User: The target is a bacterial Immunity protein 35 domain-containing protein: MSKAITLIEAKIKAYAYLKENPVLINRMELIIIDEYTIEFEYGWAFFYQTKKFIETGDIFDAIVVGALIVNKFTGNLFETGTARTAEEYIEEYVEECRSKF
The starting binder is a nanobody: QVQLVESGGGLVQAGGSLRLSCAASGIPHDILYTAWYRQDPGKQRALVARIAFNGRIKYDDSVKGRFTISRDNAKNTVHLQMNSLKPEDTAVYYCNAIRSFNLGEYWGQGTQVTVSS

Predicted structure:
Amino acid sequence: MSKAITLIEAKIKAYAYLKENPVLINRMELIIIDEYTIEFEYGWAFFYQTKKFIETGDIFDAIVVGALIVNKFTGNLFETGTARTAEEYIEEYVEECRSKF
Amino acid sequence: QVQLVESGGGLVQAGGSLRLSCAASGIPHDILYTAWYRQDPGKQRALVARIAFNGRIKYDDSVKGRFTISRDNAKNTVHLQMNSLKPEDTAVYYCNAIRSFNLGEYWGQGTQVTVSS
């Protein structure tokens, strides 16, 4: 099996993705909330929000976003939707990974 | 299913105290803020106190020094200790939580606080 990337490498990929996000074009700095990262068999789910909302708590500073999944074996990134729960997205992701291996 | 349930409201004379509790069940792991809001008839809900995931607290200026928000992570409860109550504190008090994922927002049904002169 492929050598897994580290959490640090995965987080760098997640921040690279967020930097290219159109929300950053609107000058909203986004941060990953490290305390809420979920590690699972095939990688990590990162949860993020604007730095300003984290600082202020004012709902007008926040954005509506899903989670970022980074696969530890492929390095591929998947941004979830918002139609399901984060937990459901992770379960589906795991099922898809298992069906391919 | 996420559920927030407030308790501890009631009638109290001015100068008295009440302690509100918000019991949470089915709460997702990624809650960023938990808060108490209050609503006067015909007005929008207004922030009373807020506690962040990292413990940082903010109070509305009108309640500073009189109200204290606290969180008990073991019991999944948030409290609002209300001291030196005034008639203008009369309102329906709501528990609120906001998560990171999808900016999911949860509200309780509210508990009435009435402060008589």
């Amino acid at each position: 099996m492929s050598k897994a990337i580290t959490l640090i490498e995965a987080k760098i990929k997640a921040y690279a993705y967020l930097k290219e996000n159109p929300v950053l074009i609107n000058r909203m700095e986004l941060i990953i909330i490290d305390e809420y990262t979920i590690e699972f068999e095939y990688g990590w789910a990162f949860f993020y929000q604007t730095k300003k909302f984290i600082e202020t708590g004012d709902i007008f500073d926040a954005i509506v976003v899903g989670a970022l999944i980074v696969n530890k074996f492929t390095g591929n990134l998947f941004e979830t939707g918002t139609a399901r729960t984060a937990e459901e997205y992770i379960e589906e992701y795991v099922e898809e990974c298992r069906s391919k291996f | 299913q996420v559920q927030l349930v407030e308790s501890g409201g009631g009638l109290v004379q001015a100068g008295g105290s009440l302690r509100l509790s918000c019991a949470a069940s089915g709460i997702p792991h990624d809650i960023l803020y938990t808060a108490w809001y209050r609503q006067d008839p015909g007005k929008q809900r207004a922030l009373v106190a807020r506690i962040a995931f990292n413990g940082r607290i903010k109070y509305d200026d009108s309640v500073k020094g009189r109200f204290t928000i606290s969180r008990d992570n073991a019991k999944n409860t948030v409290h609002l200790q209300m001291n030196s109550l005034k008639p203008e504190d009369t309102a329906v008090y709501y528990c609120n939580a906001i998560r990171s994922f999808n900016l999911g927002e949860y509200w309780g049904q509210g508990t009435q606080v009435t402060v008589s002169s």
How does it sit?

Advisor: All structures and outcomes here are computed predictions, not laboratory measurements. Numbering is sequential, not an antibody scheme. The binder's CDR1 loop lies against target Tyr36, Phe47 and Phe53, while CDR2 meets target Ile54 through Gly57. In CDR3, binder Phe101 settles among target Phe47, Ala67, Ala86 and Tyr89.

User: Does the binder mutant D30Y bind more tightly than this baseline?

Advisor: No, predicted binding is far weaker. Binder Asp30 rests against target Tyr36 and Phe47. A bulky ring may crowd that spot, but the mutant cannot be placed reliably, so this is an inference.

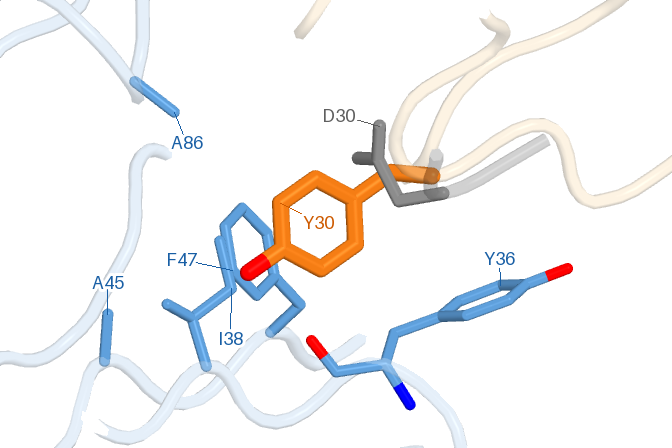
D30Y overlaid on the baseline pose, with the old side chain gray, the new one orange and target residues, including Tyr36 and Phe47, blue. In every panel, a dashed line is a polar contact in that particular model; a bond that most other predictions lack is treated as absent in the text.

User: Where does L103T stand?

Advisor: Far behind the baseline in the predictions. Binder Leu103 nestles among target Phe53, Ile59, Ala62 and Val64. Shorter, polar threonine probably covers this greasy patch poorly, though no dependable structure shows it.

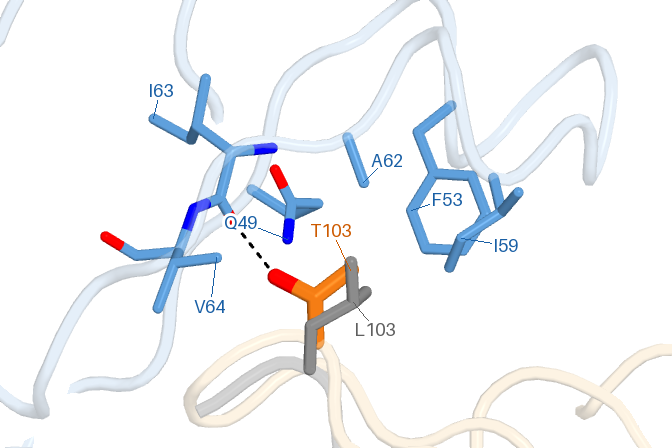
L103T beside target Phe53, Ile59, Ala62 and Val64.

User: Is D30Y with F101I harmful or helpful?

Advisor: Very harmful, by prediction. Binder Asp30 and Phe101 both touch target Phe47, but their replacements' positions are uncertain. D30Y alone does similar damage, so this says little about isoleucine.

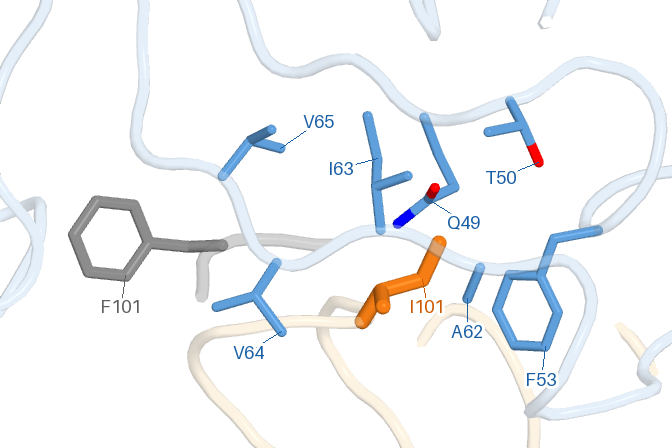
F101I overlaid on the baseline pose, near target Phe53, Val64 and Val65.

User: Would D30Y with N102G hurt the binder's grip?

Advisor: Yes, it is expected to weaken binding greatly. Binder Asn102 touches target Thr82 and forms a backbone hydrogen bond with target Val65. Glycine could keep that bond, but the mutant has no convincing placement, and D30Y obscures glycine's effect.

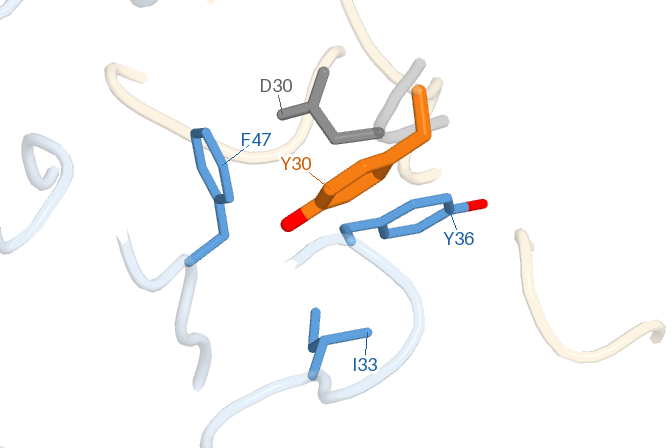
D30Y beside target Ile33, Tyr36 and Phe47.

User: Does the mutant with Y33F and R56I bind less or more avidly?

Advisor: More avidly, as modelled. Binder Phe33 keeps the ring contacts with target Phe53, Ile54 and Gly57 but loses tyrosine's hydrogen bonds to their backbone. Binder Ile56 gives up arginine's bonds to the backbone of target Ile54 and Glu55 and finds no lasting partner. These losses don't explain the gain, and neither substitution can be credited alone. Both enter the baseline.

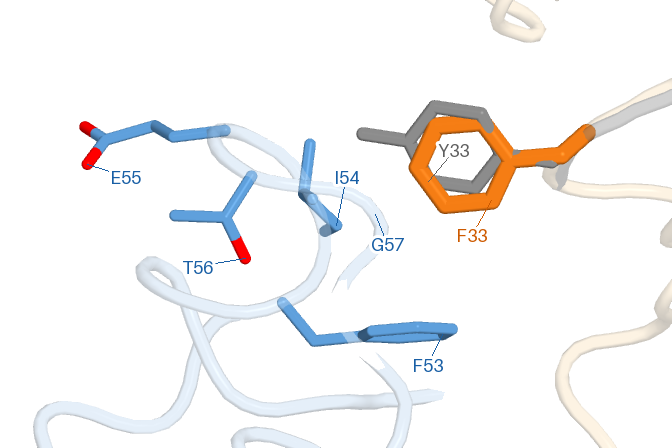
Y33F beside target Phe53, Ile54 and Gly57.

User: Does adding D30Y and F101I to this baseline tighten binding?

Advisor: No, computed binding is far weaker. In the baseline, binder Asp30 touches target Tyr36, and binder Phe101 keeps its hydrophobic site. The mutant's arrangement is too uncertain to show what replaces those contacts.

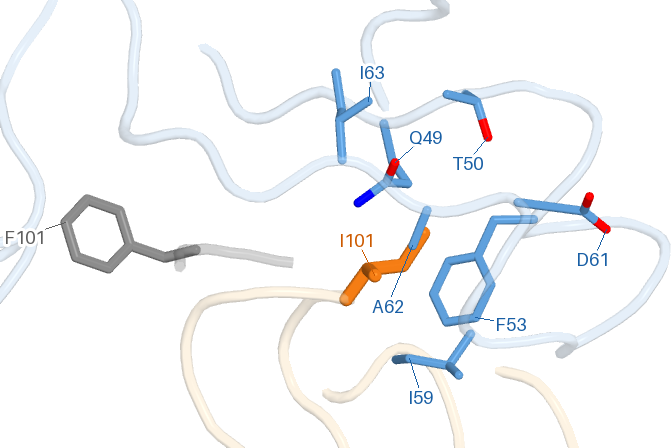
F101I overlaid on the baseline pose, near target Phe53, Ile59 and Ala62.

User: Where does D30Y alone stand now?

Advisor: Far behind in predicted binding. Binder Asp30's contact with target Tyr36 gives way to an unresolved interface, so this substitution could account for the preceding loss by itself.

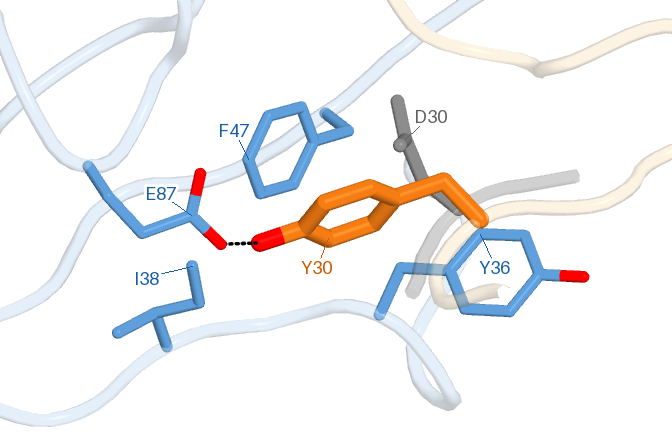
D30Y beside target Tyr36, Ile38, Phe47 and Glu87.

User: Is F101I with N102G harmful or helpful?

Advisor: Helpful, the predictions suggest. Binder Ile101 keeps most of phenylalanine's neighbours, trading target Thr85 for Thr82, and binder Gly102 retains the backbone bond to target Val65. Elsewhere, binder Phe33 and Arg50 gain contact with target Ile59, while losing target Ile54 and Gly57 respectively. A smaller hydrophobic side chain beside a flexible glycine may let the loop seat better, though their contributions aren't separated. Both are carried forward.

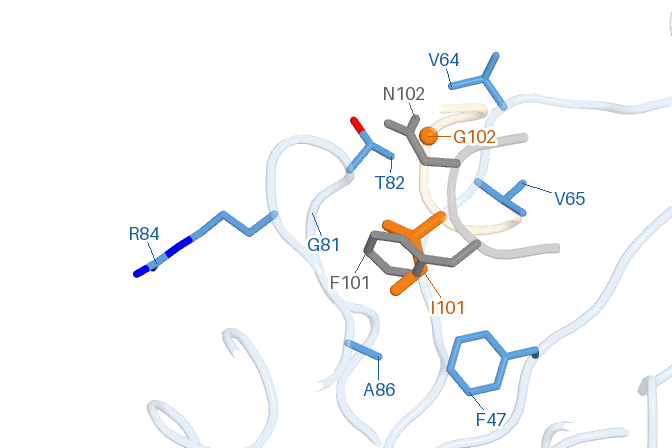
F101I and N102G beside target Phe47, Val65, Thr82 and Ala86.

User: Would A52M with R99Y hurt the grip?

Advisor: Yes, predicted binding drops sharply. Binder Met52 adds target Phe53 to alanine's contact with target Gly57. Binder Arg99 hydrogen-bonds to the backbone of target Thr82 and Ala83, whereas tyrosine makes no consistent contact. Either those lost bonds or methionine's bulk could be responsible.

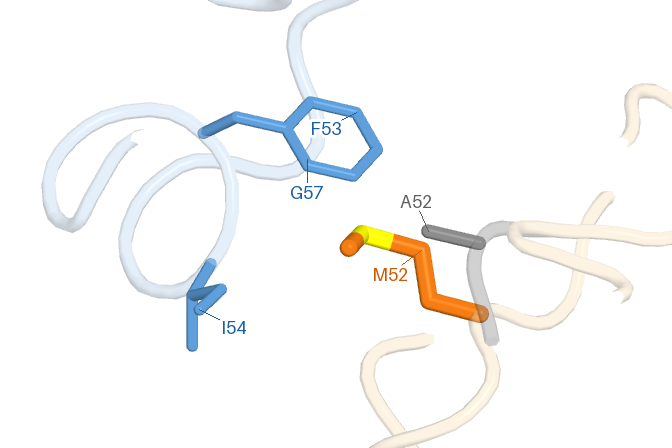
A52M beside target Phe53, Ile54 and Gly57.

User: Does the F33Y mutant bind less or more avidly?

Advisor: More avidly, by prediction, so tyrosine returns to the baseline. Binder Phe33 touches target Phe53, Gly57, Asp58 and Ile59, while tyrosine keeps only the last. However, binder Arg50 gains a hydrogen bond to the backbone of target Gly57, and binder Ile98 now meets target Ile59. The benefit may come through these neighbours.

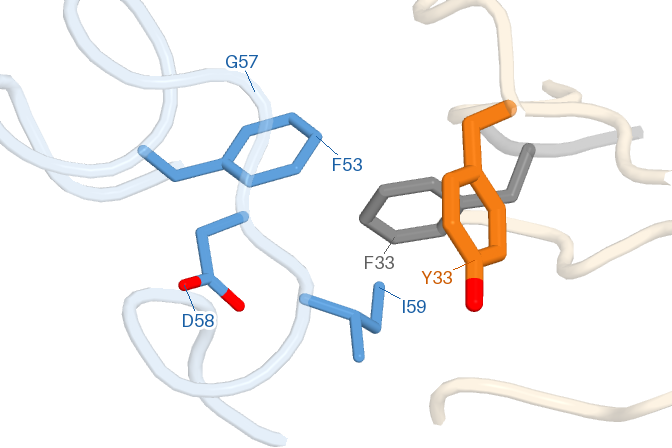
F33Y beside target Phe53, Gly57, Asp58 and Ile59.

User: Does the mutant with I98L and S100A bind more tightly?

Advisor: No, modelled binding is weaker. Binder Leu98 still meets target Ile59. Binder Ser100 only grazes target Phe47, Tyr48, Gln49 and Val65, and alanine brushes just the first and last. Such small changes don't reveal which substitution matters.

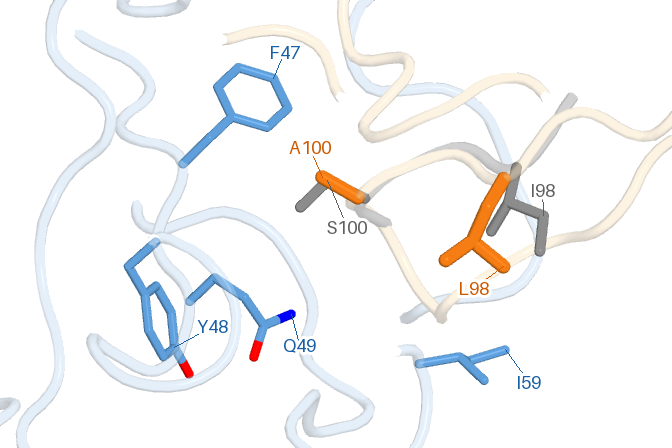
S100A and I98L beside target Phe47, Tyr48, Gln49 and Ile59.

User: Where does D30Y stand against the current baseline?

Advisor: Far behind, as computed. Binder Asp30 touches target Tyr36 and Phe47 and lies near the similarly negative target Glu87. Removing that repulsion might seem useful, but tyrosine again leaves the binder without a trustworthy placement.

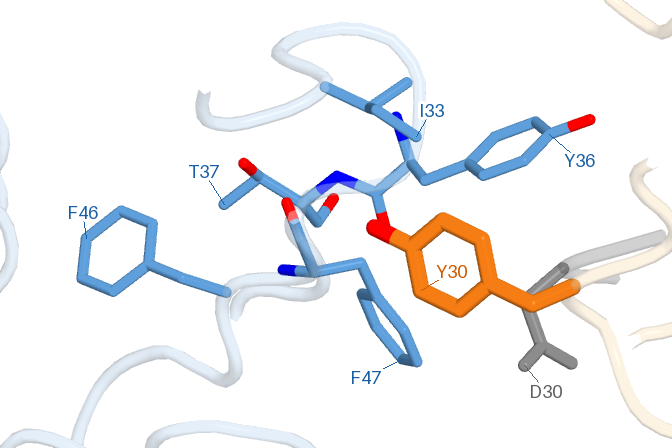
D30Y overlaid on the baseline pose, near target Tyr36, Thr37 and Phe47.

User: Is I98L alone harmful or helpful?

Advisor: Harmful, according to the prediction. Either side chain reaches target Ile59, but binder Phe53 loses target Ile54, and binder Ile56 loses target Gly57. Isoleucine branches closer to the backbone, a shape that may help keep the binder seated with CDR2 against the target.

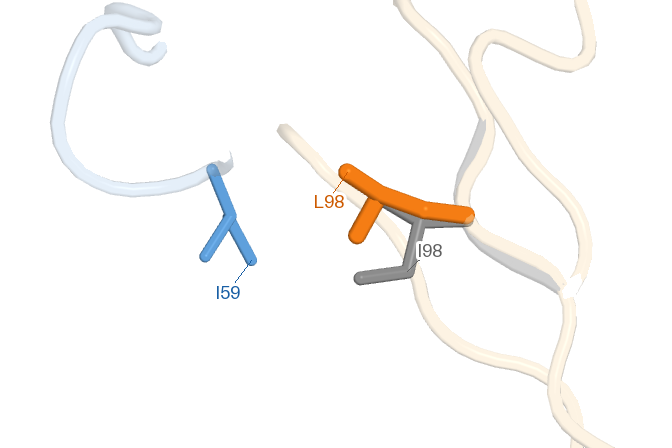
I98L beside target Ile59.

User: Would H29R with D30Y hurt the grip?

Advisor: Yes, binding is expected to be much weaker. Binder His29 hydrogen-bonds to target Glu87 and the backbone of target Tyr36. Arginine bonds instead to the backbone of target Thr37, holds target Glu87 through its own backbone and loses contact with target Phe47. Binder Tyr30 does fit here, keeping target Tyr36 and Phe47 and bonding to target Gln49, but binder Leu32 and Ile98 lose contacts. Accommodating both larger residues may cost packing elsewhere.

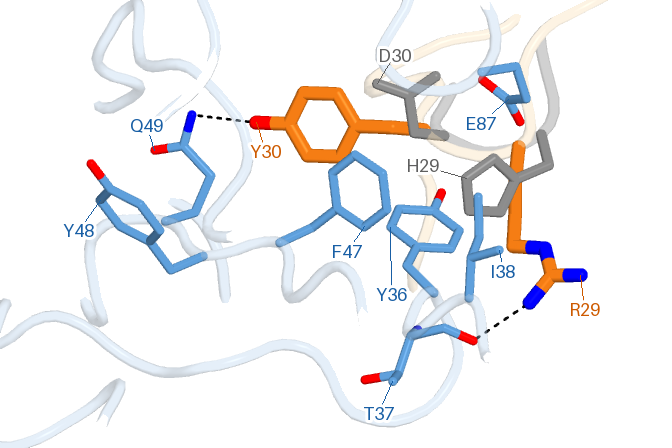
H29R and D30Y beside target Tyr36, Thr37, Phe47, Gln49 and Glu87.

User: Does the mutant with L32M and I101M bind less or more avidly?

Advisor: Far less avidly, as predicted. Binder Met32 keeps leucine's contacts with target Gln49 and Phe53. Binder Met101 stays in isoleucine's site, exchanging target Thr82 for Thr85 and Tyr89. The contacts don't explain so large a loss, though immobilizing two flexible methionines may be costly.

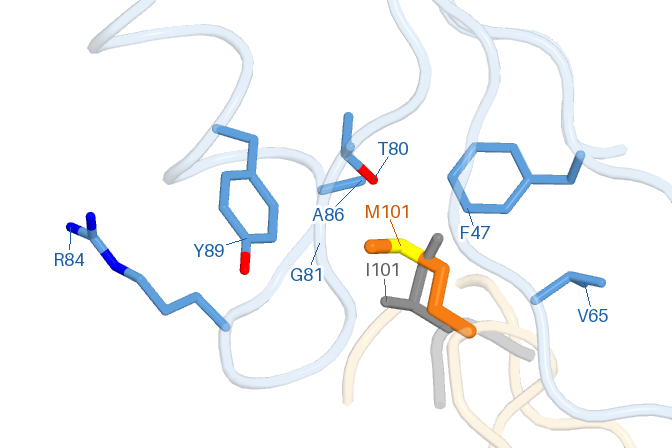
I101M beside target Phe47, Val65, Ala86 and Tyr89.

User: Does the mutant with R99E and G102V bind more tightly?

Advisor: No, predicted binding is far weaker. Binder Arg99 and Gly102 bond to the backbone of target Thr82 and Val65 respectively, and the mutant has no reliable bound structure. Glutamate's side chain cannot donate arginine's hydrogen bond, and valine may strain the loop, but neither effect is isolated.

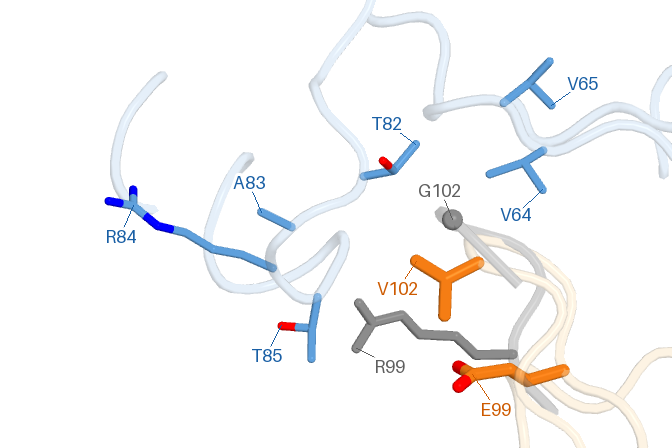
G102V and R99E beside target Val64, Val65, Thr82 and Ala83.

User: Which design is best overall?

Advisor: The one carrying R56I, F101I and N102G, with binder Tyr33 restored. It is predicted to bind far better than the start, with a confidently modelled interface.
Its sequence is: QVQLVESGGGLVQAGGSLRLSCAASGIPHDILYTAWYRQDPGKQRALVARIAFNGIIKYDDSVKGRFTISRDNAKNTVHLQMNSLKPEDTAVYYCNAIRSIGLGEYWGQGTQVTVSS

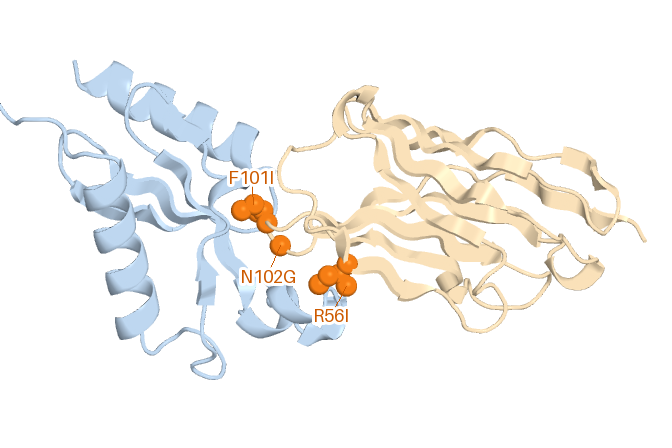
The final complex, with the target pale blue, the binder pale orange and side chains that differ from the start as orange spheres.

User: What does this target want from a binder?

Advisor: The predictions favor closely fitted hydrophobic side chains in CDR3: binder Ile98 against target Ile59, binder Ile101 against target Phe47, Ala67 and Ala86, and binder Leu103 along target Ala62 through Val64. Hydrogen bonds to the target's backbone surround them, from binder Arg50, Arg99 and Gly102, the last favored in combination with binder Ile101.

In CDR1, they favor keeping binder His29 and Asp30 against target Tyr36 and Phe47, and, with this CDR3, tyrosine over phenylalanine at binder position 33. Binder Ile56 ends up touching target Thr56 and Gly57, but its separate value is unknown.

They disfavor D30Y in every setting tried, as well as L103T and, less severely, I98L. The pairs A52M with R99Y, L32M with I101M, and R99E with G102V are also strongly disfavored, though the responsible member of each remains uncertain.